A binder for this site on a BlaI/MecI/CopY family transcriptional regulator from a Planctomycetota bacterium faces a mixed chemical problem. It must cover nonpolar leucine and proline side chains in loops while accommodating both basic and acidic stretches of helix, whose charges are costly to bury without partners. The binder here is a 118-residue nanobody. All structures and binding effects described are computed, and none is measured.

The target sequence is: MLPVTDLQLDVLRVLWARGEAAVAEVCQDLSQQRQLAPTTVATLLSRLAKRGLVTHRSEGRRHLYRALLSETALREQVLDTVTEEVFDGDVAALVCQLLDARGVAPGDLDRVRQLIDGMDPEDGDDR

The starting nanobody, which is the first baseline, is: QVQLVETGGGLVQPGGSLKLSCAASGSFSSFLRMGWYRQAPGKQRELVATMIGREAMFSEDSVKGRFTISRDNAKNTVYLQMNSLKPEDTAVYYCNALDFYDEDLQYWGQGTQVTVSS

Each design makes substitutions in the baseline, the best binder so far. The first carries p.Gly53Arg in CDR2, where glycine only grazes target Glu76 and Gln77. Its complex is predicted to be looser than the baseline's. No reliable pose emerges, so the cause is uncertain, although a long side chain may be hard to fit among the present neighbours.

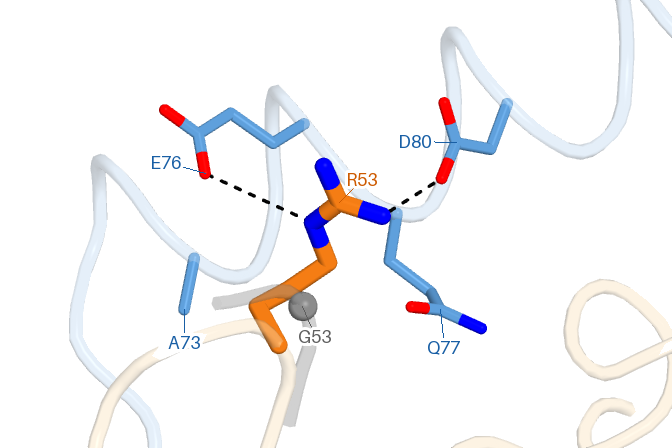
The p.Gly53Arg site, with the old residue gray, the new side chain orange, and target Ala73, Glu76, Gln77 and Asp80 blue. The close-ups each come from a single predicted structure, whose polar contacts are dashed; the description keeps to bonds found in a majority of the models.

The second design combines p.Phe28Tyr, p.Gly53Ala and p.Phe100Leu. Binder Phe28 makes a backbone hydrogen bond to target Gln77, which Gly53 brushes, while Phe100 in CDR3 covers target Pro3, Gln77, Val78 and Thr81. The variant is expected to bind about as well as the baseline. Ala53 gains packing on target Ala73 and Glu76, perhaps offsetting lost CDR1 backbone bonds and the shorter reach of Leu100, which keeps only target Gln77.

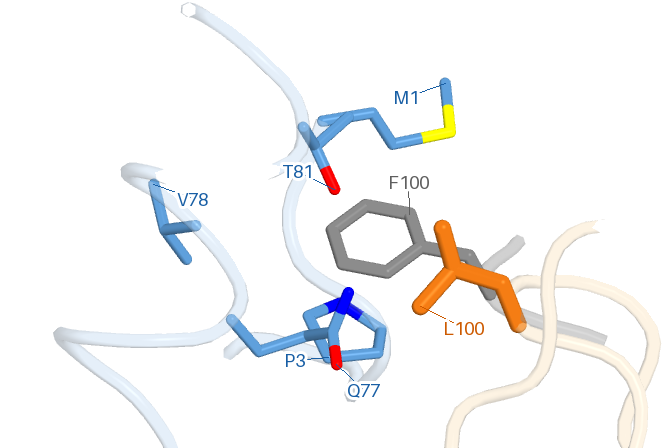
The p.Phe100Leu substitution beside target Pro3, Gln77, Val78 and Thr81.

Next come p.Leu32Phe, p.Ile52Trp and p.Glu103Gln. Binder Leu32 rests on target Pro3 and Leu53, Ile52 rests on target Leu69 and Ala73, and Glu103 bonds to target Gln8, Arg47 and Arg51. Predicted affinity is essentially unaltered. In a shifted pose, Phe32 disengages and Gln103 lacks the salt bridges, but Trp52 may compensate by hydrogen-bonding to the target Gly52 backbone and packing against nearby leucines.

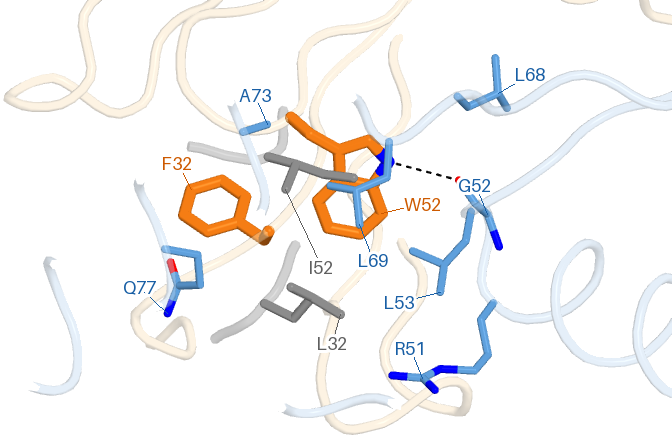
The p.Ile52Trp and p.Leu32Phe substitutions with target Gly52, Leu53, Leu69 and Ala73.

The fourth design carries p.Ser29Gly, p.Phe58Val and p.Phe100Leu. Binder Ser29 contacts target Thr81 and Glu84, Phe58 skims target Arg66, and Phe100 covers the patch around target Val78. The modelled complex is about as tight as the baseline's. Gly29 and Val58 make no lasting contact, and Leu100 reaches only target Gln77. New packing by binder Ile52 and Tyr101 may balance these losses.

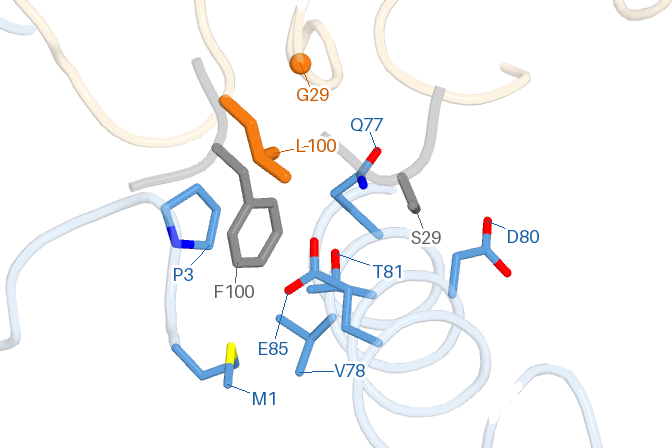
The p.Phe100Leu and p.Ser29Gly substitutions near target Pro3, Gln77, Val78 and Thr81.

In the fifth, p.Leu32Tyr replaces the leucine on target Pro3 and Leu53, and p.Glu55Leu replaces a glutamate hydrogen-bonded to target Ser70. The variant is predicted to bind far less avidly than the baseline. It cannot be placed confidently. Leucine's side chain cannot keep that hydrogen bond, and tyrosine may bury an unpaired hydroxyl, but neither effect is isolated.

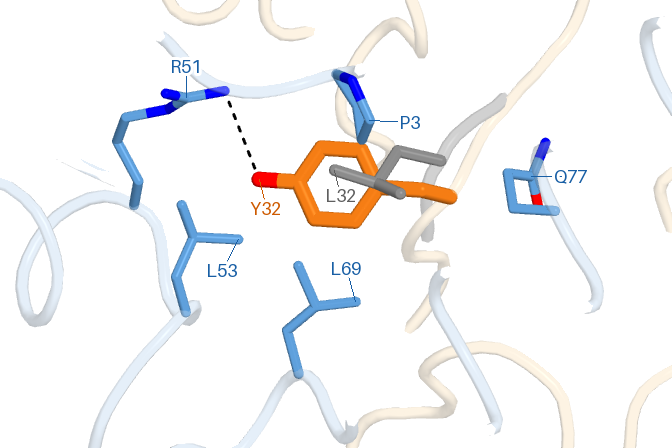
The p.Leu32Tyr substitution among target Pro3, Leu53, Leu69 and Gln77.

The sixth design makes p.Leu32Phe alone, at the same CDR1 contact with target Pro3 and Leu53. Computed affinity is compromised. No dependable pose is available, but since both side chains are nonpolar, the ring's fit in these surroundings is a plausible difficulty.

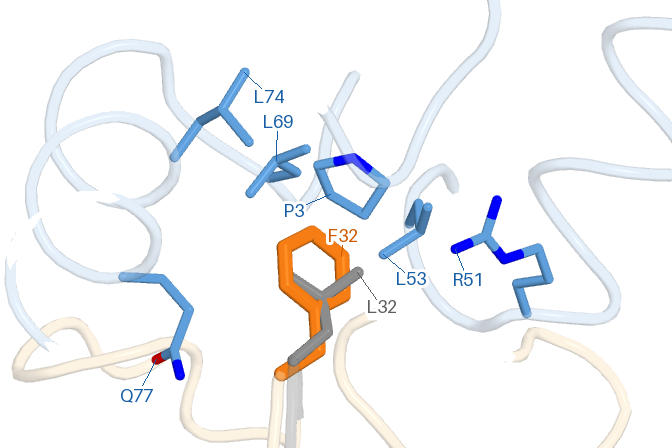
The p.Leu32Phe substitution facing target Pro3, Leu53, Leu69 and Leu74.

The seventh joins p.Leu32Tyr, p.Phe58Trp and p.Glu103Asp, altering that leucine, the glancing contact with target Arg66, and the salt bridges to target Arg47 and Arg51. The complex is predicted to be far looser than the baseline's. Its geometry is unresolved. Both designs containing Tyr32 fare very badly, which casts suspicion on tyrosine without proving it responsible.

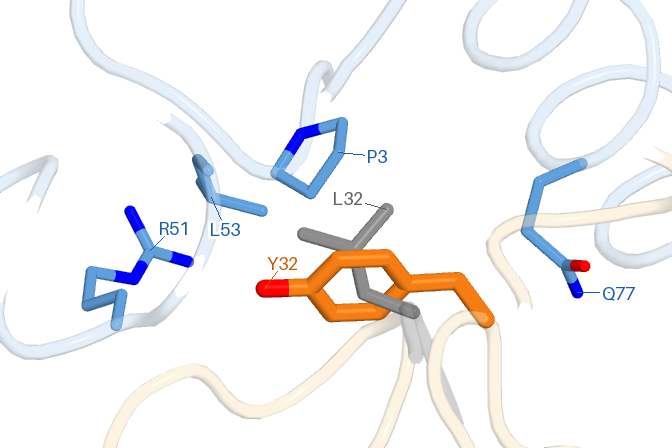
The p.Leu32Tyr substitution, laid onto the earlier design's pose, with target Pro3, Arg51, Leu53 and Gln77.

The eighth design has p.Phe31Leu, p.Phe100Ile and p.Glu103Asp. Binder Phe31 makes a backbone hydrogen bond to target Gln77, Phe100 lies against that glutamine, and Glu103 pairs with target Arg47 and Arg51. The variant is expected to bind less avidly than the baseline. Contacts cannot be assigned, though the shorter aspartate and the branched isoleucine might each reach their partners less well.

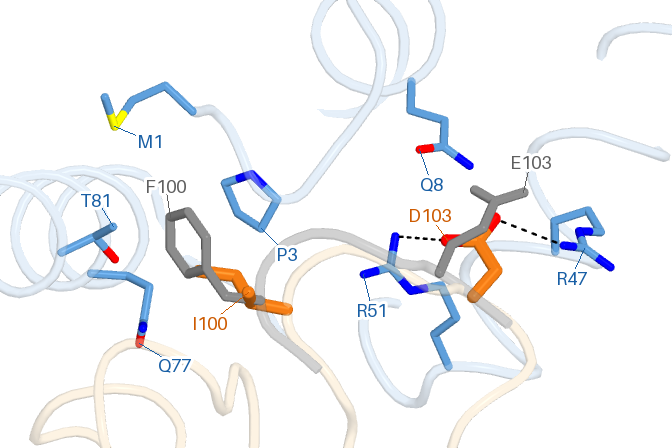
The p.Phe100Ile and p.Glu103Asp substitutions with target Pro3, Gln8, Arg47, Arg51 and Gln77.

With p.Ile52Asn, p.Phe58Thr and p.Tyr101Thr, the ninth changes the packing on target Leu69 and Ala73, the light touch on target Arg66, and the packing on target Met1. Predicted affinity falls. No trustworthy pose results, but exchanging large side chains for small polar ones plausibly reduces hydrophobic burial.

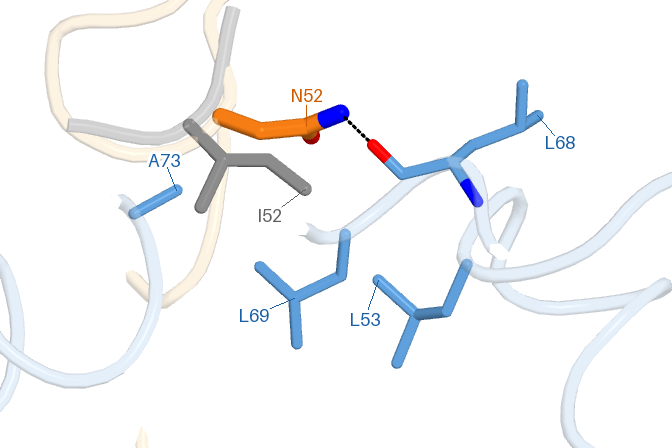
The p.Ile52Asn substitution beside target Leu53, Leu68, Leu69 and Ala73.

The tenth design, still built on the starting nanobody, introduces p.Ser59Pro at a CDR2 position with no stable target contact. The complex is predicted to be far tighter, and this design becomes the baseline. Pro59 settles against target Thr55 and Leu68 and makes a backbone hydrogen bond to target Arg66, although binder Arg54 loses its salt bridge to target Asp80. The ring probably contributes nonpolar surface while restraining the backbone beside the target's strands.

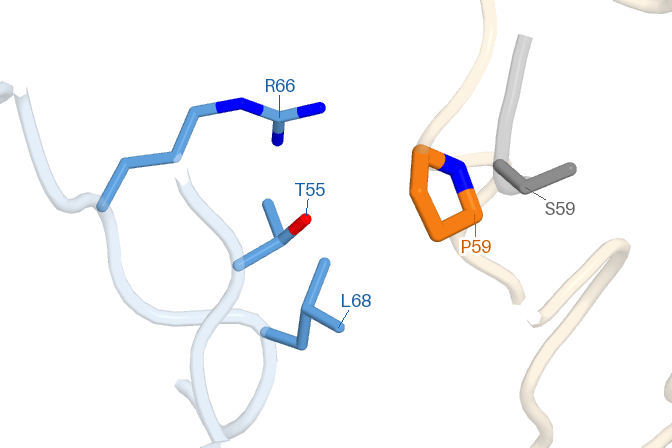
The p.Ser59Pro substitution with target Thr55, Arg66 and Leu68.

The eleventh applies p.Ser29Phe to a serine that lies against target Thr81 and Glu84. The variant is modelled as binding less avidly than the baseline. Phe29 keeps the backbone bond to target Thr81 but rests on target Asp80 and Glu84, and binder Phe28 loses its bond to target Gln77. An aromatic ring may suit this acidic surface poorly.

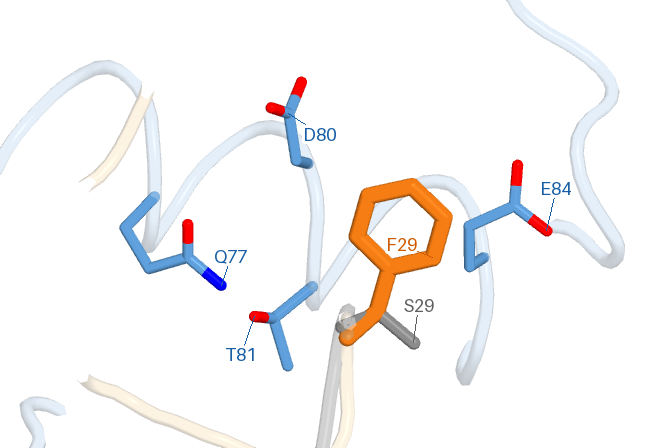
The p.Ser29Phe substitution against target Gln77, Asp80, Thr81 and Glu84.

The twelfth design combines p.Ser29Lys, at that same serine, with p.Ile52Ser and p.Leu98Tyr. Binder Ile52 covers target Leu69 and Ala73, and Leu98 covers target Arg51 and Leu53. Computed affinity is compromised. Lys29 reaches target Glu85 and Tyr98 bonds to the target Lys50 backbone, but Ser52 hardly meets its neighbours. Lost hydrophobic packing may outweigh the additions.

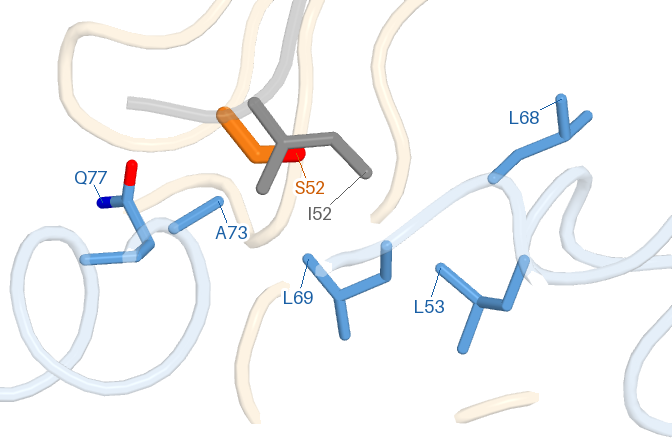
The p.Ile52Ser substitution near target Leu68, Leu69, Ala73 and Gln77.

The thirteenth carries p.Leu32Phe, p.Met57Arg and p.Pro59Ser. In this baseline Leu32 touches target Pro3, Leu53 and Gln77, while Met57 and Pro59 share target Leu68. The predicted complex is far looser. Phe32 adds target Leu69 and Leu74, and Arg57 bonds to the target Leu68 backbone, yet Ser59 disengages and CDR1 loses backbone bonds. Given the tenth design, removing proline is the likeliest cause.

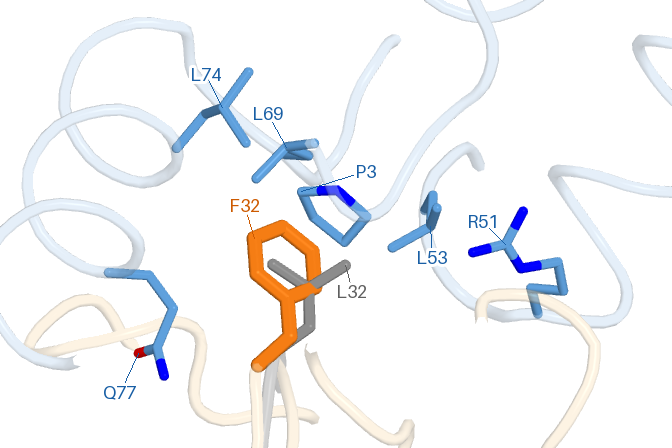
The p.Leu32Phe substitution amid target Pro3, Leu53, Leu69, Leu74 and Gln77.

In the fourteenth, p.Phe28Gln alters a residue backbone-bonded to target Gln77, and p.Tyr101Leu removes a tyrosine that now hydrogen-bonds to target Glu85. The variant is expected to bind far less avidly than the baseline. With no settled pose, the lost hydroxyl and a change in CDR1 shape are only candidate explanations.

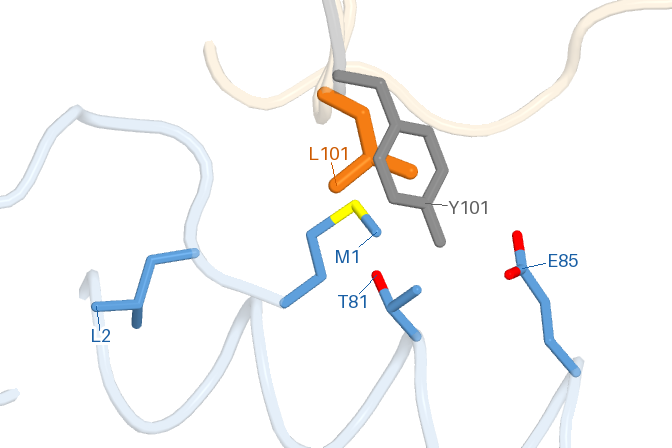
The p.Tyr101Leu substitution with target Met1, Leu2, Thr81 and Glu85.

The fifteenth design pairs p.Leu32Gln with p.Gly53Phe, replacing the leucine on target Pro3, Leu53 and Gln77 and the glycine near target Glu76. Predicted affinity is severely compromised. The binder's placement is uncertain, though an amide on a largely nonpolar patch and a bulky ring beside a polar helix could both be costly.

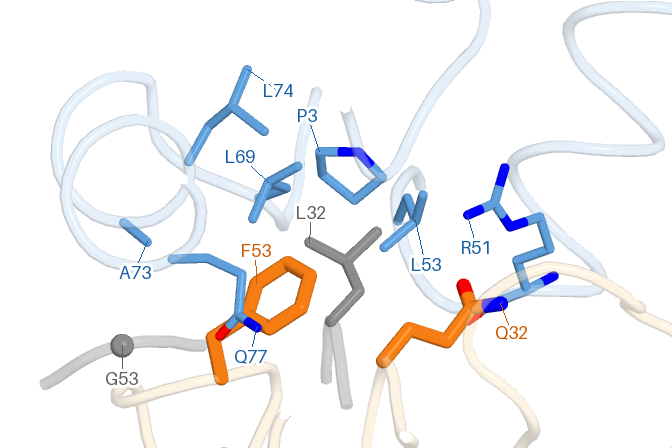
The p.Leu32Gln and p.Gly53Phe substitutions near target Pro3, Leu53, Ala73 and Gln77.

The sixteenth introduces p.Met57Gln and p.Glu103Tyr. Binder Met57 lies on target Leu68, while Glu103 bonds to target Gln8 and pairs with target Arg47 and Arg51. The complex is predicted to be tighter, and both substitutions enter the baseline. Gln57 keeps the leucine contact and bonds to target Arg66, which loses its backbone bond with binder Pro59. Tyr103 packs against target Gln8, Leu48 and Arg51 and hydrogen-bonds to Gln8 and the nearby target backbone. These contacts may more than repay the lost salt bridges, but neither substitution is tested alone.

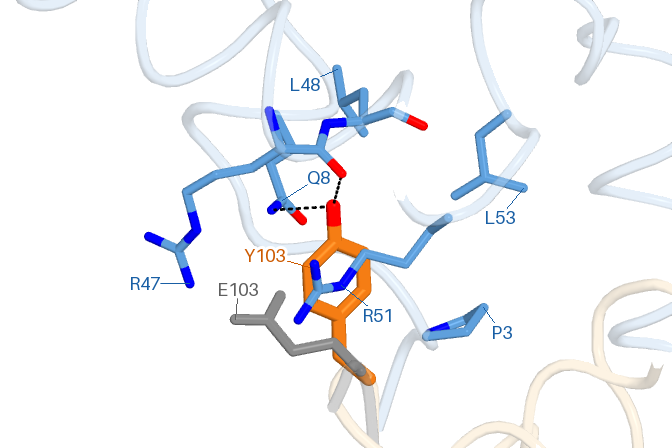
The p.Glu103Tyr substitution among target Gln8, Arg47, Leu48 and Arg51.

The seventeenth design brings together p.Leu32Phe, p.Gly53Arg and p.Phe100Asn. The outgoing residues all contact target Gln77, Gly53 through a backbone bond, and Leu32 and Phe100 also touch target Pro3. The variant is predicted to bind more avidly and becomes the baseline. Arg53 forms salt bridges with target Glu76 and Asp80, both Arg53 and Asn100 hydrogen-bond to target Gln77, and Phe32 covers target Pro3, Leu69 and Gln77. Binder Phe28 and Ser29 give up their backbone bonds. Since Arg53 and Phe32 are each unfavorable alone in the starting nanobody, their effects appear to depend on context, perhaps on room left by the smaller Asn100 or on substitutions already adopted.

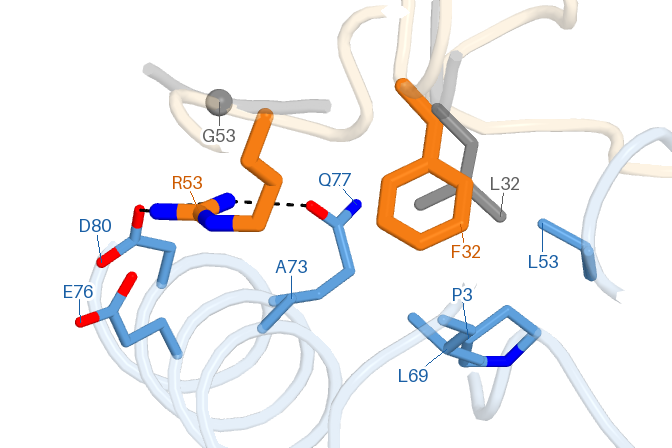
The p.Leu32Phe and p.Gly53Arg substitutions, with the old binder laid onto the new pose, beside target Pro3, Leu69, Glu76, Gln77 and Asp80.

The eighteenth makes p.Phe28Leu and p.Arg53Ser. Binder Phe28 now has no persistent contact, whereas Arg53 engages target Ala73, Glu76, Gln77 and Asp80. Computed affinity drops below the baseline's. Leu28 remains unengaged, and Ser53 hydrogen-bonds to target Glu76 and Gln77 without arginine's salt bridges or packing. That loss is the more probable cause, though it is not isolated.

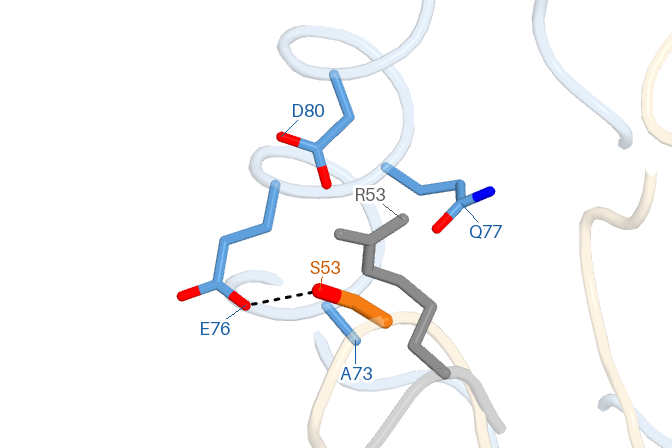
The p.Arg53Ser substitution facing target Ala73, Glu76, Gln77 and Asp80.

The best design overall is the seventeenth, which has a confidently modelled interface and is predicted to bind far better than the start. It carries p.Leu32Phe, p.Gly53Arg, p.Met57Gln, p.Ser59Pro, p.Phe100Asn and p.Glu103Tyr.

Its sequence is: QVQLVETGGGLVQPGGSLKLSCAASGSFSSFFRMGWYRQAPGKQRELVATMIRREAQFPEDSVKGRFTISRDNAKNTVYLQMNSLKPEDTAVYYCNALDNYDYDLQYWGQGTQVTVSS

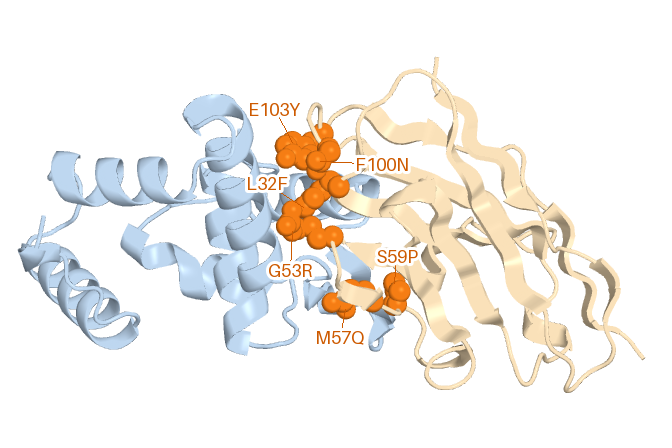
The whole final complex, with the target pale blue, the binder pale orange, and side chains that differ from the start as orange spheres.

Against this target, the predictions favor nonpolar cover for the loops, bordered by matched polar groups. The clearest preference is for proline at binder position 59, against target Thr55 and Leu68. Binder position 52 suits a substantial hydrophobic side chain over target Leu69, and position 32 suits leucine against target Pro3, or phenylalanine when accompanied by Arg53 and Asn100.

In that combination, binder Arg53 and Arg54 meet the acidic helix, and Asn100 bonds to target Gln77. Binder Glu55 and Gln57 supply hydrogen bonds to target Ser70 and the target Leu68 backbone. On the basic side, binder Arg33 and Gln106 bond to the target backbone, and Asp104 pairs with target Arg51. Binder position 103 need not be acidic, since tyrosine there ends up against target Met1, Leu2 and Pro3.

The predictions disfavor phenylalanine at binder position 29 and, on evidence from combined substitutions only, tyrosine or glutamine at 32, small polar residues at 52, and replacement of Tyr101. They favor treating positions 32, 53 and 100 as a group, because a side chain that is unfavorable alone can belong to a better interface once its neighbours change.